# Designing a minibinder against a response regulator

The surface covered by the binder lay on a response regulator transcription factor from an Elusimicrobiota bacterium. It ran along a helix bearing acidic, hydrophobic and basic side chains, and extended to a neighbouring loop and the start of another helix. All structures and binding changes described here came from computational prediction, not from experiment.

Target sequence, possibly a single domain: MANGKKILVVDDDDSICELLKFVLEREGLAVVIARDGEEALRMADAEMPDLILLDLMLPRYGGFEVLRQLQKPGTGKIPIIVFTGRYTDRSTQELIRGESNVIDFVEKPLNTAALSTRIHSILKTSPPAR

Starting binder, 74 residues: QKIYELLRRLRDLFKRRNHRKLVRLVYYVYYVWETDEDIDEDEILEFLARYLERRGLREFYREFRRLVREIRRQ

Here is the predicted structure of the unmutated complex.
């Protein structure tokens, strides 16, 4: 069991999800994956993750709606890092930053080492000894 | 470095088969390799092998294993 902290990864790209699972599990973190917005909300409630990685570009039930729903009392304290497209404009970023549990933005392609460092800082965890 | 040659040959294989998702996977893996000092070559190879195997991509899994053997002989 890796540090006891659980990350929910929300992205419809299976290769990103599996790569993040590989990287974050190496960091001692447990990972659960949702590939659409409905699954994300269900799993956030069921799994109560310690942090959510959320891609805004989800099919049908978009990332903005997921973000808004995650502000509700059951999940409103779970920190969220948002994945952005290469050039998400500043107006959109400012709107998202207004959400109470969004704590950072990360651009794709993901620098997974930097992401891991950021996650450990947020969760007060350390990488496993190597 | 031999891992870069492997990734390049995998990208070319997946491009020839018009498999856009696997081409994207190679670029993601390349970026992880470039930016994460702690992941070693064998861990990358195991991730790729398991990914291809779990997805039932038997032809690609066999080609991946062939490429690994070829590059390690050098």
């Amino acid at each position: 069991m890796a540090n006891g902290k659980k990350i929910l990864v929300v992205d419809d790209d299976d290769s990103i999800c599996e790569l993040l699972k590989f990287v974050l599990e190496r960091e001692g973190l447990a990972v659960v994956i949702a590939r659409d917005g409905e699954e994300a909300l269900r799993m956030a409630d069921a799994e109560m993750p310690d942090l959510i990685l959320l891609d805004l570009m989800l099919p049908r039930y978009g990332g903005f709606e997921v973000l808004r729903q995650l502000q509700k009392p059951g999940t409103g304290k779970i920190p969220i890092i948002v994945f952005t497209g290469r050039y998400t404009d500043r107006s959109t970023q400012e709107l998202i930053r207004g959400e109470s549990n969004v704590i950072d933005f990360v651009e794709k392609p993901l620098n997974t080492a930097a992401l891991s460092t950021r996650i450990h800082s947020i969760l007060k965890t350390s990488p496993p000894a190597r | 470095q031999k891992i870069y040659e492997l990734l390049r040959r995998l990208r070319d294989l997946f491009k020839r088969r018009n498999h856009r998702k696997l081409v994207r996977l190679v670029y993601y893996v390349y970026y992880v390799w470039e930016t994460d000092e702690d992941i070693d070559e064998d861990e990358i190879l195991e991730f790729l092998a398991r990914y291809l195997e779990r997805r039932g991509l038997r032809e690609f899994y066999r080609e991946f294993r062939r490429l690994v053997r070829e590059i390690r002989r050098q």

The binder faced this surface with helix 2, helix 3 and the loop between them. In each round, a script applied a pair of edits to the parent sequence, the best design so far.

## The target helix and its neighbouring loop

Round 1 tested E43Y+Y51F. Binder E43 had packed on target F22 and formed a salt bridge with R26, while binder Y51 hydrogen-bonded to target D14. The variant was predicted to engage the target less tightly than the parent sequence. Y43 hydrogen-bonded to the target's F22 backbone and F51 still lay against S15 and E18, but the salt bridge and the D14 bond were gone. Either loss could have mattered.

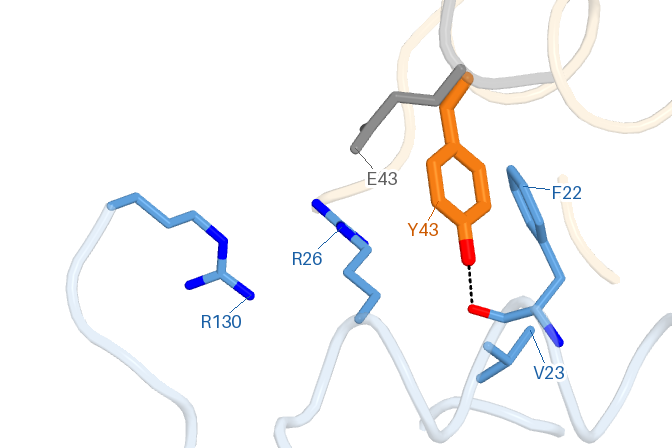
E43Y near target F22 and R26, with the old side chain gray, the new one orange and target residues blue. The close-ups each come from a single predicted structure, whose polar contacts are dashed; the text follows the consensus of the predictions, so the two can differ.

Round 2 brought D36H+E43K, replacing the binder's loop aspartate, which rested on target A113, and its partner for target R26. The variant was predicted to bind far worse, and no reliable pose emerged. Lysine may have been repelled by the arginine that glutamate had attracted.

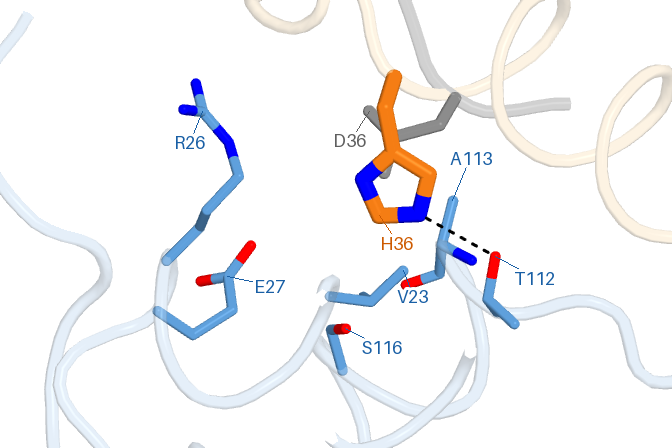
D36H near target R26, T112 and A113.

Round 3 combined Y28M+F47Y. Binder Y28 had hydrogen-bonded to target D13 and contacted S15, I16 and L19, while binder F47 lay against target E18, L19 and F22. The pair was a large predicted setback, leaving the binder's placement uncertain. Removing one ring and adding a hydroxyl to the other may have spoiled the packing around target L19.

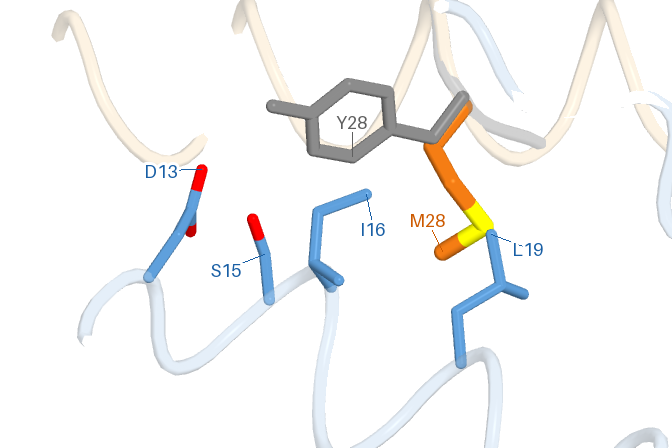
Y28M overlaid on the parent's pose, near target D13, I16 and L19.

In round 4, I39D+Y51N replaced an isoleucine touching target F22 and R26 and the tyrosine bonded to target D14. Affinity was estimated to be far below that of the parent sequence, with no dependable pose. Both small polar replacements plausibly offered too little packing surface.

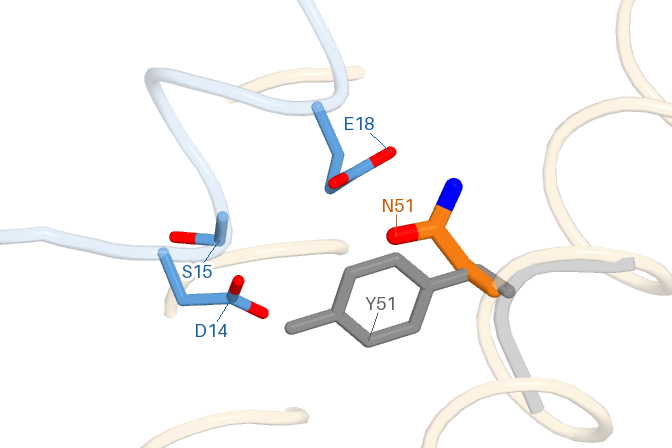
Y51N overlaid on the parent's pose, near target D14, S15 and E18.

Round 5 tried V29E+T35I. Binder V29 had only grazed target L19, and binder T35 rested on target N111. This binder was predicted to engage much less tightly and could not be placed with confidence. A charge beside the target's leucine may have been costly, though that was not tested alone.

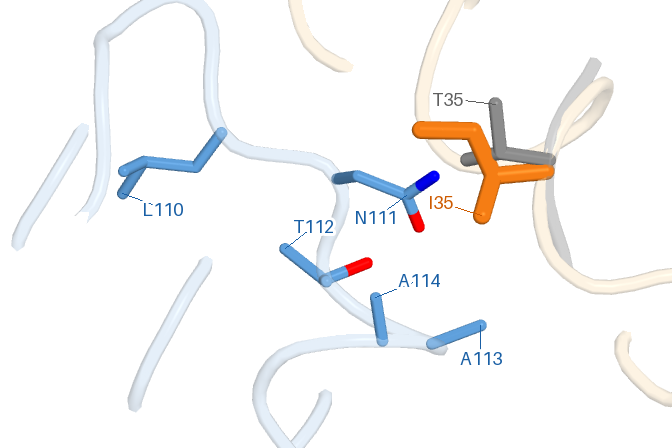
T35I overlaid on the parent's pose, near target N111 and T112.

## Around target L19 and F22

Round 6 paired E43R+F47Y, altering the binder's salt bridge to target R26 and its ring against target L19 and F22. The variant was expected to bind far worse, and its pose was unresolved. Like lysine earlier, arginine would have brought positive charge toward the target's own arginine.

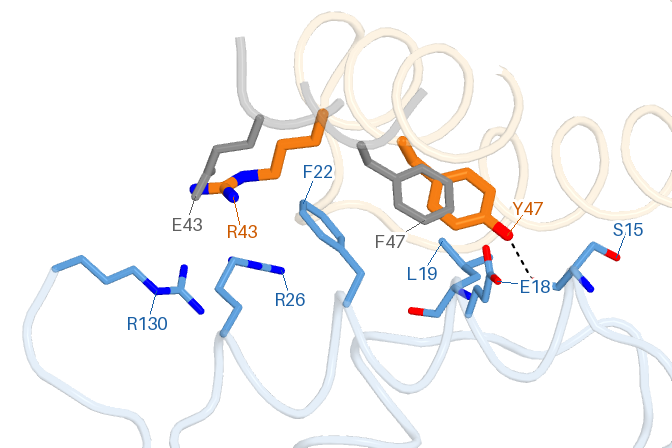
E43R+F47Y near target L19, F22 and R26.

Round 7 revisited those same contacts with E43Q+F47Y. This too was a large predicted setback, without a trustworthy pose. Glutamine was neutral, so repulsion could not explain it. The missing salt bridge or the added hydroxyl might have, but neither was isolated.

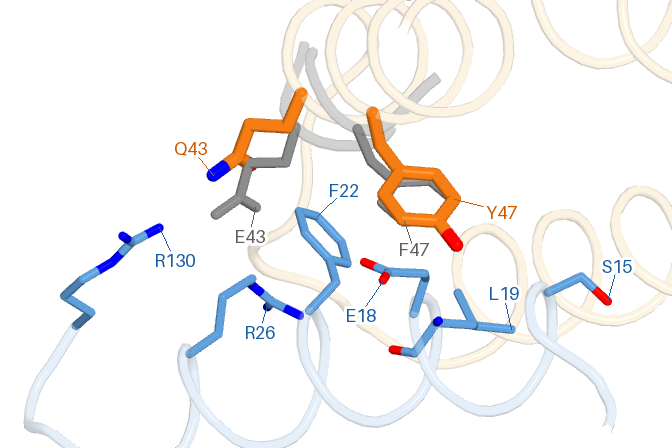
E43Q+F47Y near target L19, F22 and R26.

Round 8 introduced Y31D+V32A. Binder Y31 had covered target P109, L110 and N111, and binder V32 touched target L19 and T112. Estimated affinity fell far below that of the parent sequence, and no convincing complex formed. Shrinking both neighbours may have left helix 2 poorly supported.

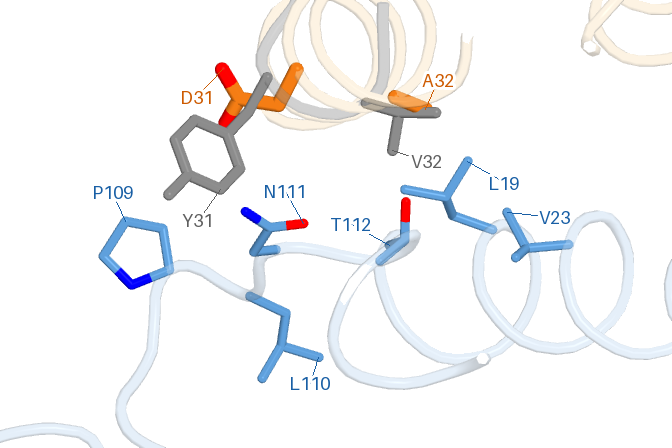
Y31D+V32A near target L19 and P109 to T112.

## The acidic end of the site and the binder's loop

Round 9 made D36Q+R55F. Binder D36 had rested on target A113, while binder R55 formed salt bridges with target D14 and E18 but sat near the like charge of target R35. The variant was predicted to engage more tightly and became the parent sequence.

Q36 now hydrogen-bonded to target R26, and F55 packed on target D14 and E18. Elsewhere, binder K21 paired with target D14, Y31 bonded to target N111, and Y28 traded its bond to target D13 for contact with P109. The new loop bond, relief of repulsion or these shifts could each have helped.

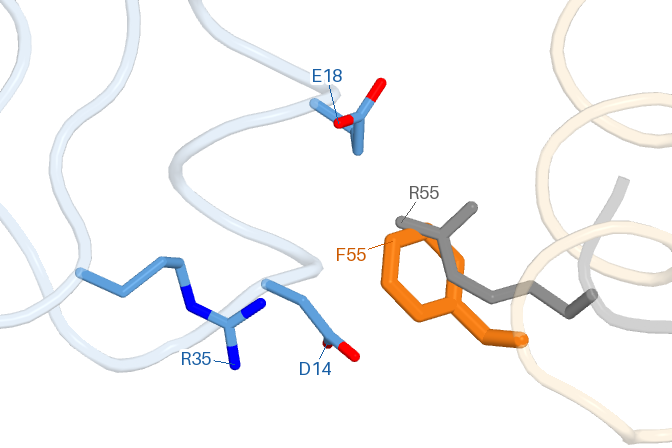
R55F near target D14, E18 and R35.

Round 10 applied I44L+F55R, changing binder residues that packed on target F22 and on target D14 and E18, respectively. The variant was predicted to bind far worse. L44 kept its contact and R55 regained its salt bridges, but arginine again approached target R35, and the bond from binder Q36 to target R26 disappeared. Salt bridges alone apparently did not secure a better fit.

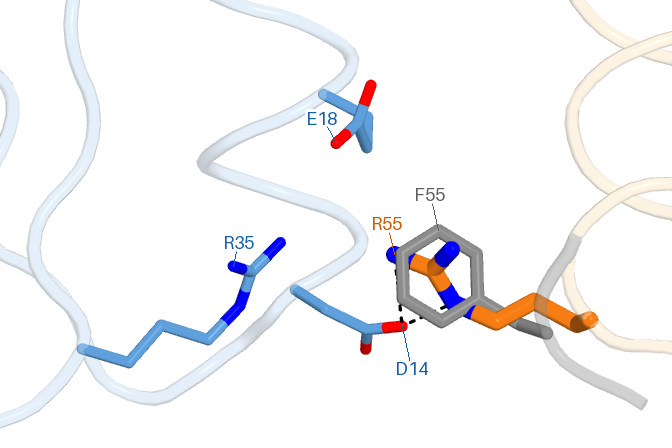
F55R near target D14, E18 and R35.

Round 11 tested L25F+Y51K. Binder L25 had brushed target S15, and binder Y51 lay across target D14, S15 and E18, bonding to D14. The pair was a large predicted setback, with no reliable placement. Lysine suited the nearby acids in charge, but perhaps could not replace a flat ring. The bulkier F25 might also have crowded the interface.

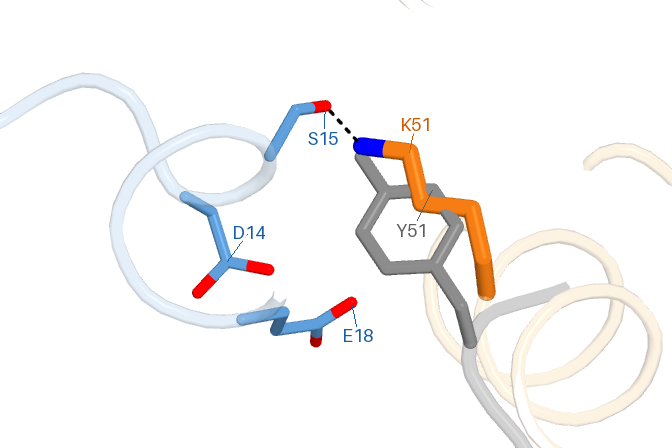
Y51K near target D14, S15 and E18.

## The margins of the interface

Round 12 brought W33K+D42A, at binder positions without lasting target contacts. Affinity was estimated to be lower than that of the parent sequence. Neither new residue made a lasting contact either, although binder Q36 switched from target R26 to T112. Direct contacts at the edited positions did not explain the result.

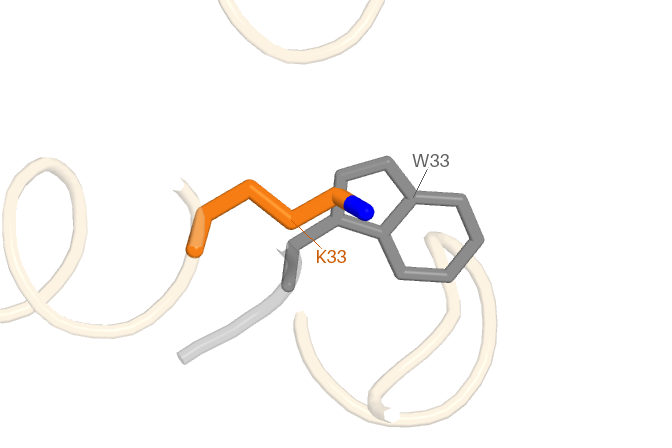
W33K, with no target residue close enough to draw.

Round 13 combined H19E+K21G. Binder H19 had no steady partner, whereas binder K21 paired with target D14 and touched S15. This binder was predicted to engage far less tightly. Neither replacement held the target, and the bonds from binder Q36 to target R26 and binder Y51 to target D14 vanished. Glycine removed a salt bridge and may also have loosened helix 2.

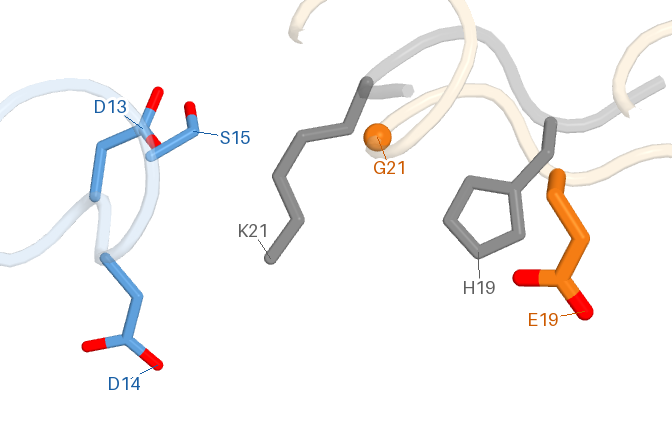
H19E+K21G near target D13, D14 and S15.

## Across the faces of helices 2 and 3

Round 14 tried Y28L+E59K. Binder Y28 had packed on target I16, L19, P109 and L110 and bonded to the L110 backbone, while binder E59 had no regular contact. The variant was predicted to bind worse. L28 retained target I16 and L19 but lost the target's loop, suggesting that tyrosine's reach and hydroxyl were useful.

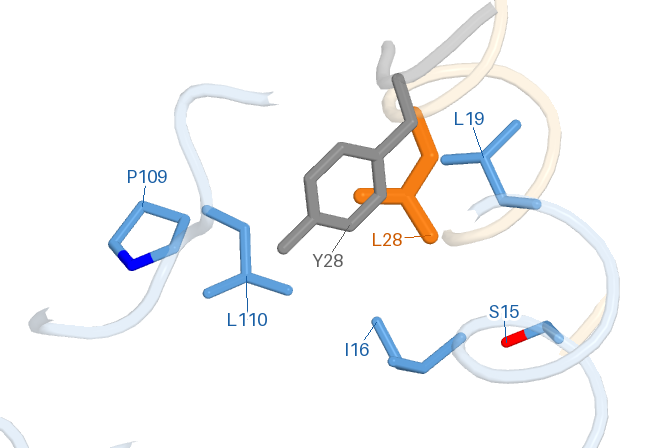
Y28L near target I16, L19, P109 and L110.

In round 15, E43I+F55L replaced the binder's partner for target R26 and its ring on target D14 and E18. The pair was a large predicted setback, and the pose became uncertain. Like every other replacement tried at binder position 43, isoleucine lacked the negative charge that complemented the arginine.

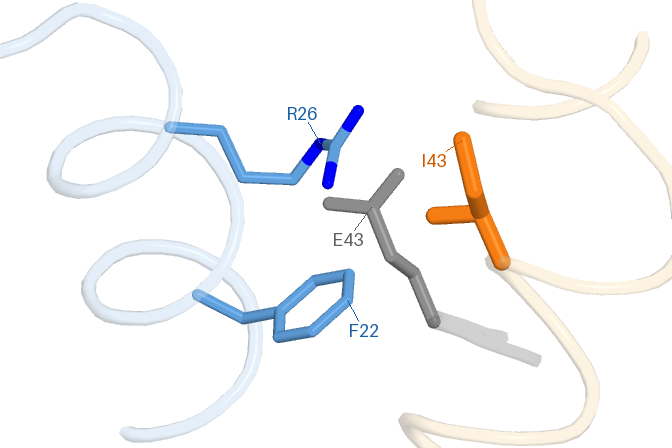
E43I near target F22 and R26.

Round 16 made V32T+F55R. In this parent, binder V32 touched target V23, and F55 lay on target D14 and E18. Estimated affinity was far lower. T32 bonded to target T112 and R55 recovered its salt bridges, yet the bonds from binder Y31 to target N111 and binder Q36 to target R26 were lost. Both returns to arginine shared those losses, hinting that it favored a poorer seating.

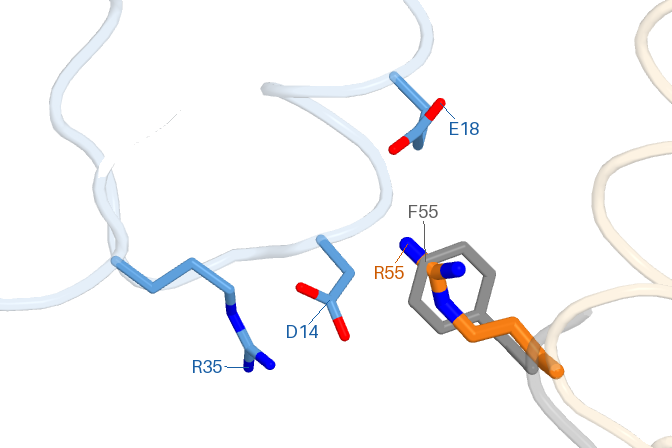
F55R near target D14, E18 and R35.

Round 17 paired Y28V+F55Y, changing the tyrosine that spanned target L19 and L110 and the ring beside target D14 and E18. The variant was predicted to engage far less tightly, without a credible pose. Valine was presumably too short to span that gap, though the hydroxyl of Y55 could also have contributed.

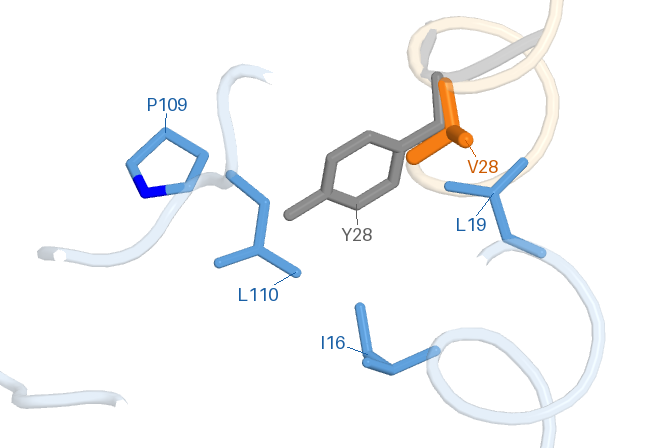
Y28V overlaid on the parent's pose, near target I16, L19 and L110.

Round 18 introduced V32I+F47R, at the binder's contacts with target V23 and with target E18, L19 and F22, respectively. The variant was expected to bind far worse, and its position was unresolved. Arginine would have placed a charge against a largely hydrophobic patch, which, like the tyrosine variants, suggested that this spot preferred a nonpolar ring.

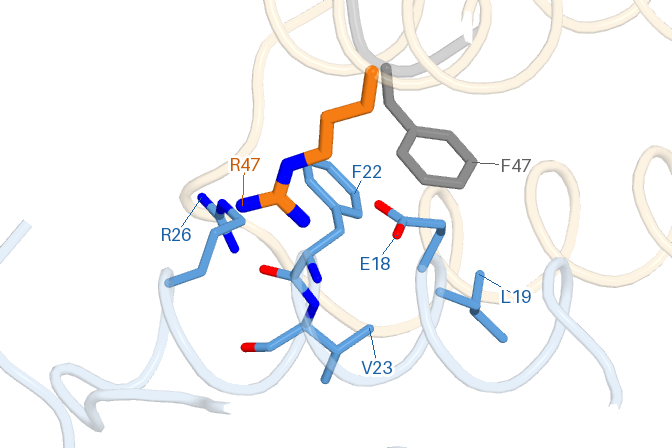
F47R overlaid on the parent's pose, near target E18, L19 and F22.

Round 19 tested Y31Q+F55A. Binder Y31 had packed on and bonded to target N111, and binder F55 covered target D14 and E18. The pair was a predicted improvement and was carried forward. Q31 hydrogen-bonded to the target backbone at L110 and T112, and also to the T112 side chain. Its flexible amide plausibly suited these polar groups, although its effect was not isolated. A55 scarcely reached target D14, so a ring there appeared dispensable.

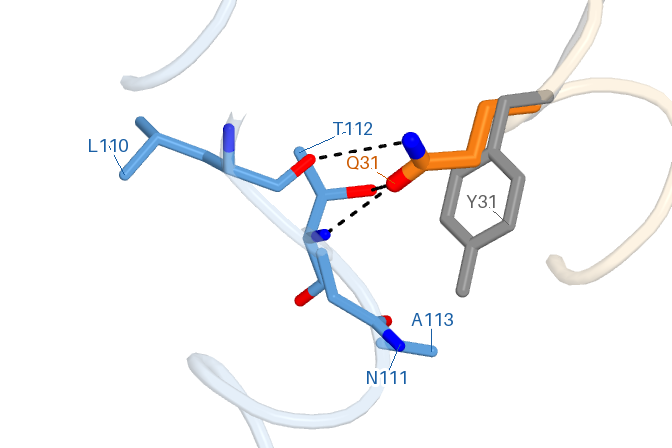
Y31Q near target L110, N111 and T112.

## The interface as a whole

The round 19 design was the best overall. It differed from the start by Y31Q+D36Q+R55A, had a confidently modelled interface and was predicted to bind far better.

Final binder: QKIYELLRRLRDLFKRRNHRKLVRLVYYVYQVWETQEDIDEDEILEFLARYLERAGLREFYREFRRLVREIRRQ

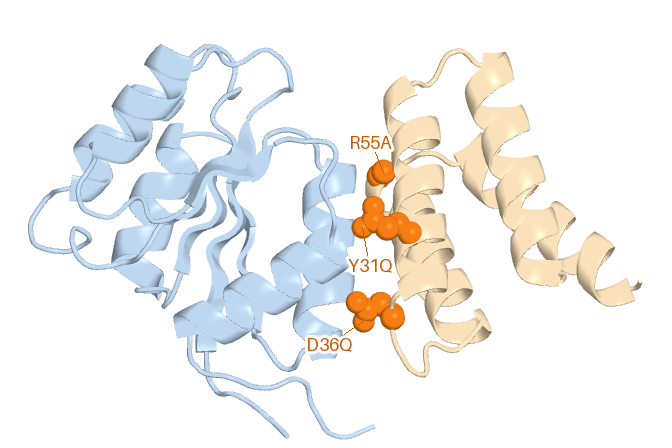
The final complex, with the target pale blue, the binder pale orange and side chains differing from the start as orange spheres.

The predictions favored a hydrophobic centre, with binder F47 against target L19 and F22, I39 and I44 beside target F22, and Y28 reaching from target I16 and L19 to the L110 backbone. Around it they favored well-placed polar groups: Q31 for the target backbone at L110 and T112, Q36 and acidic E43 for target R26, and Y51 for target D14. Binder R24 and R54 supplied positive charges for target D13 and E18, though neither was varied.

Because edits came in pairs, these preferences remained inferences. The predictions argued against removing the acid at binder position 43, shortening the tyrosines at 28 and 51, adding polarity at 47 or placing glycine at 21. At binder position 55, they accommodated a small neutral side chain and disfavored variants that restored arginine, despite its salt bridges.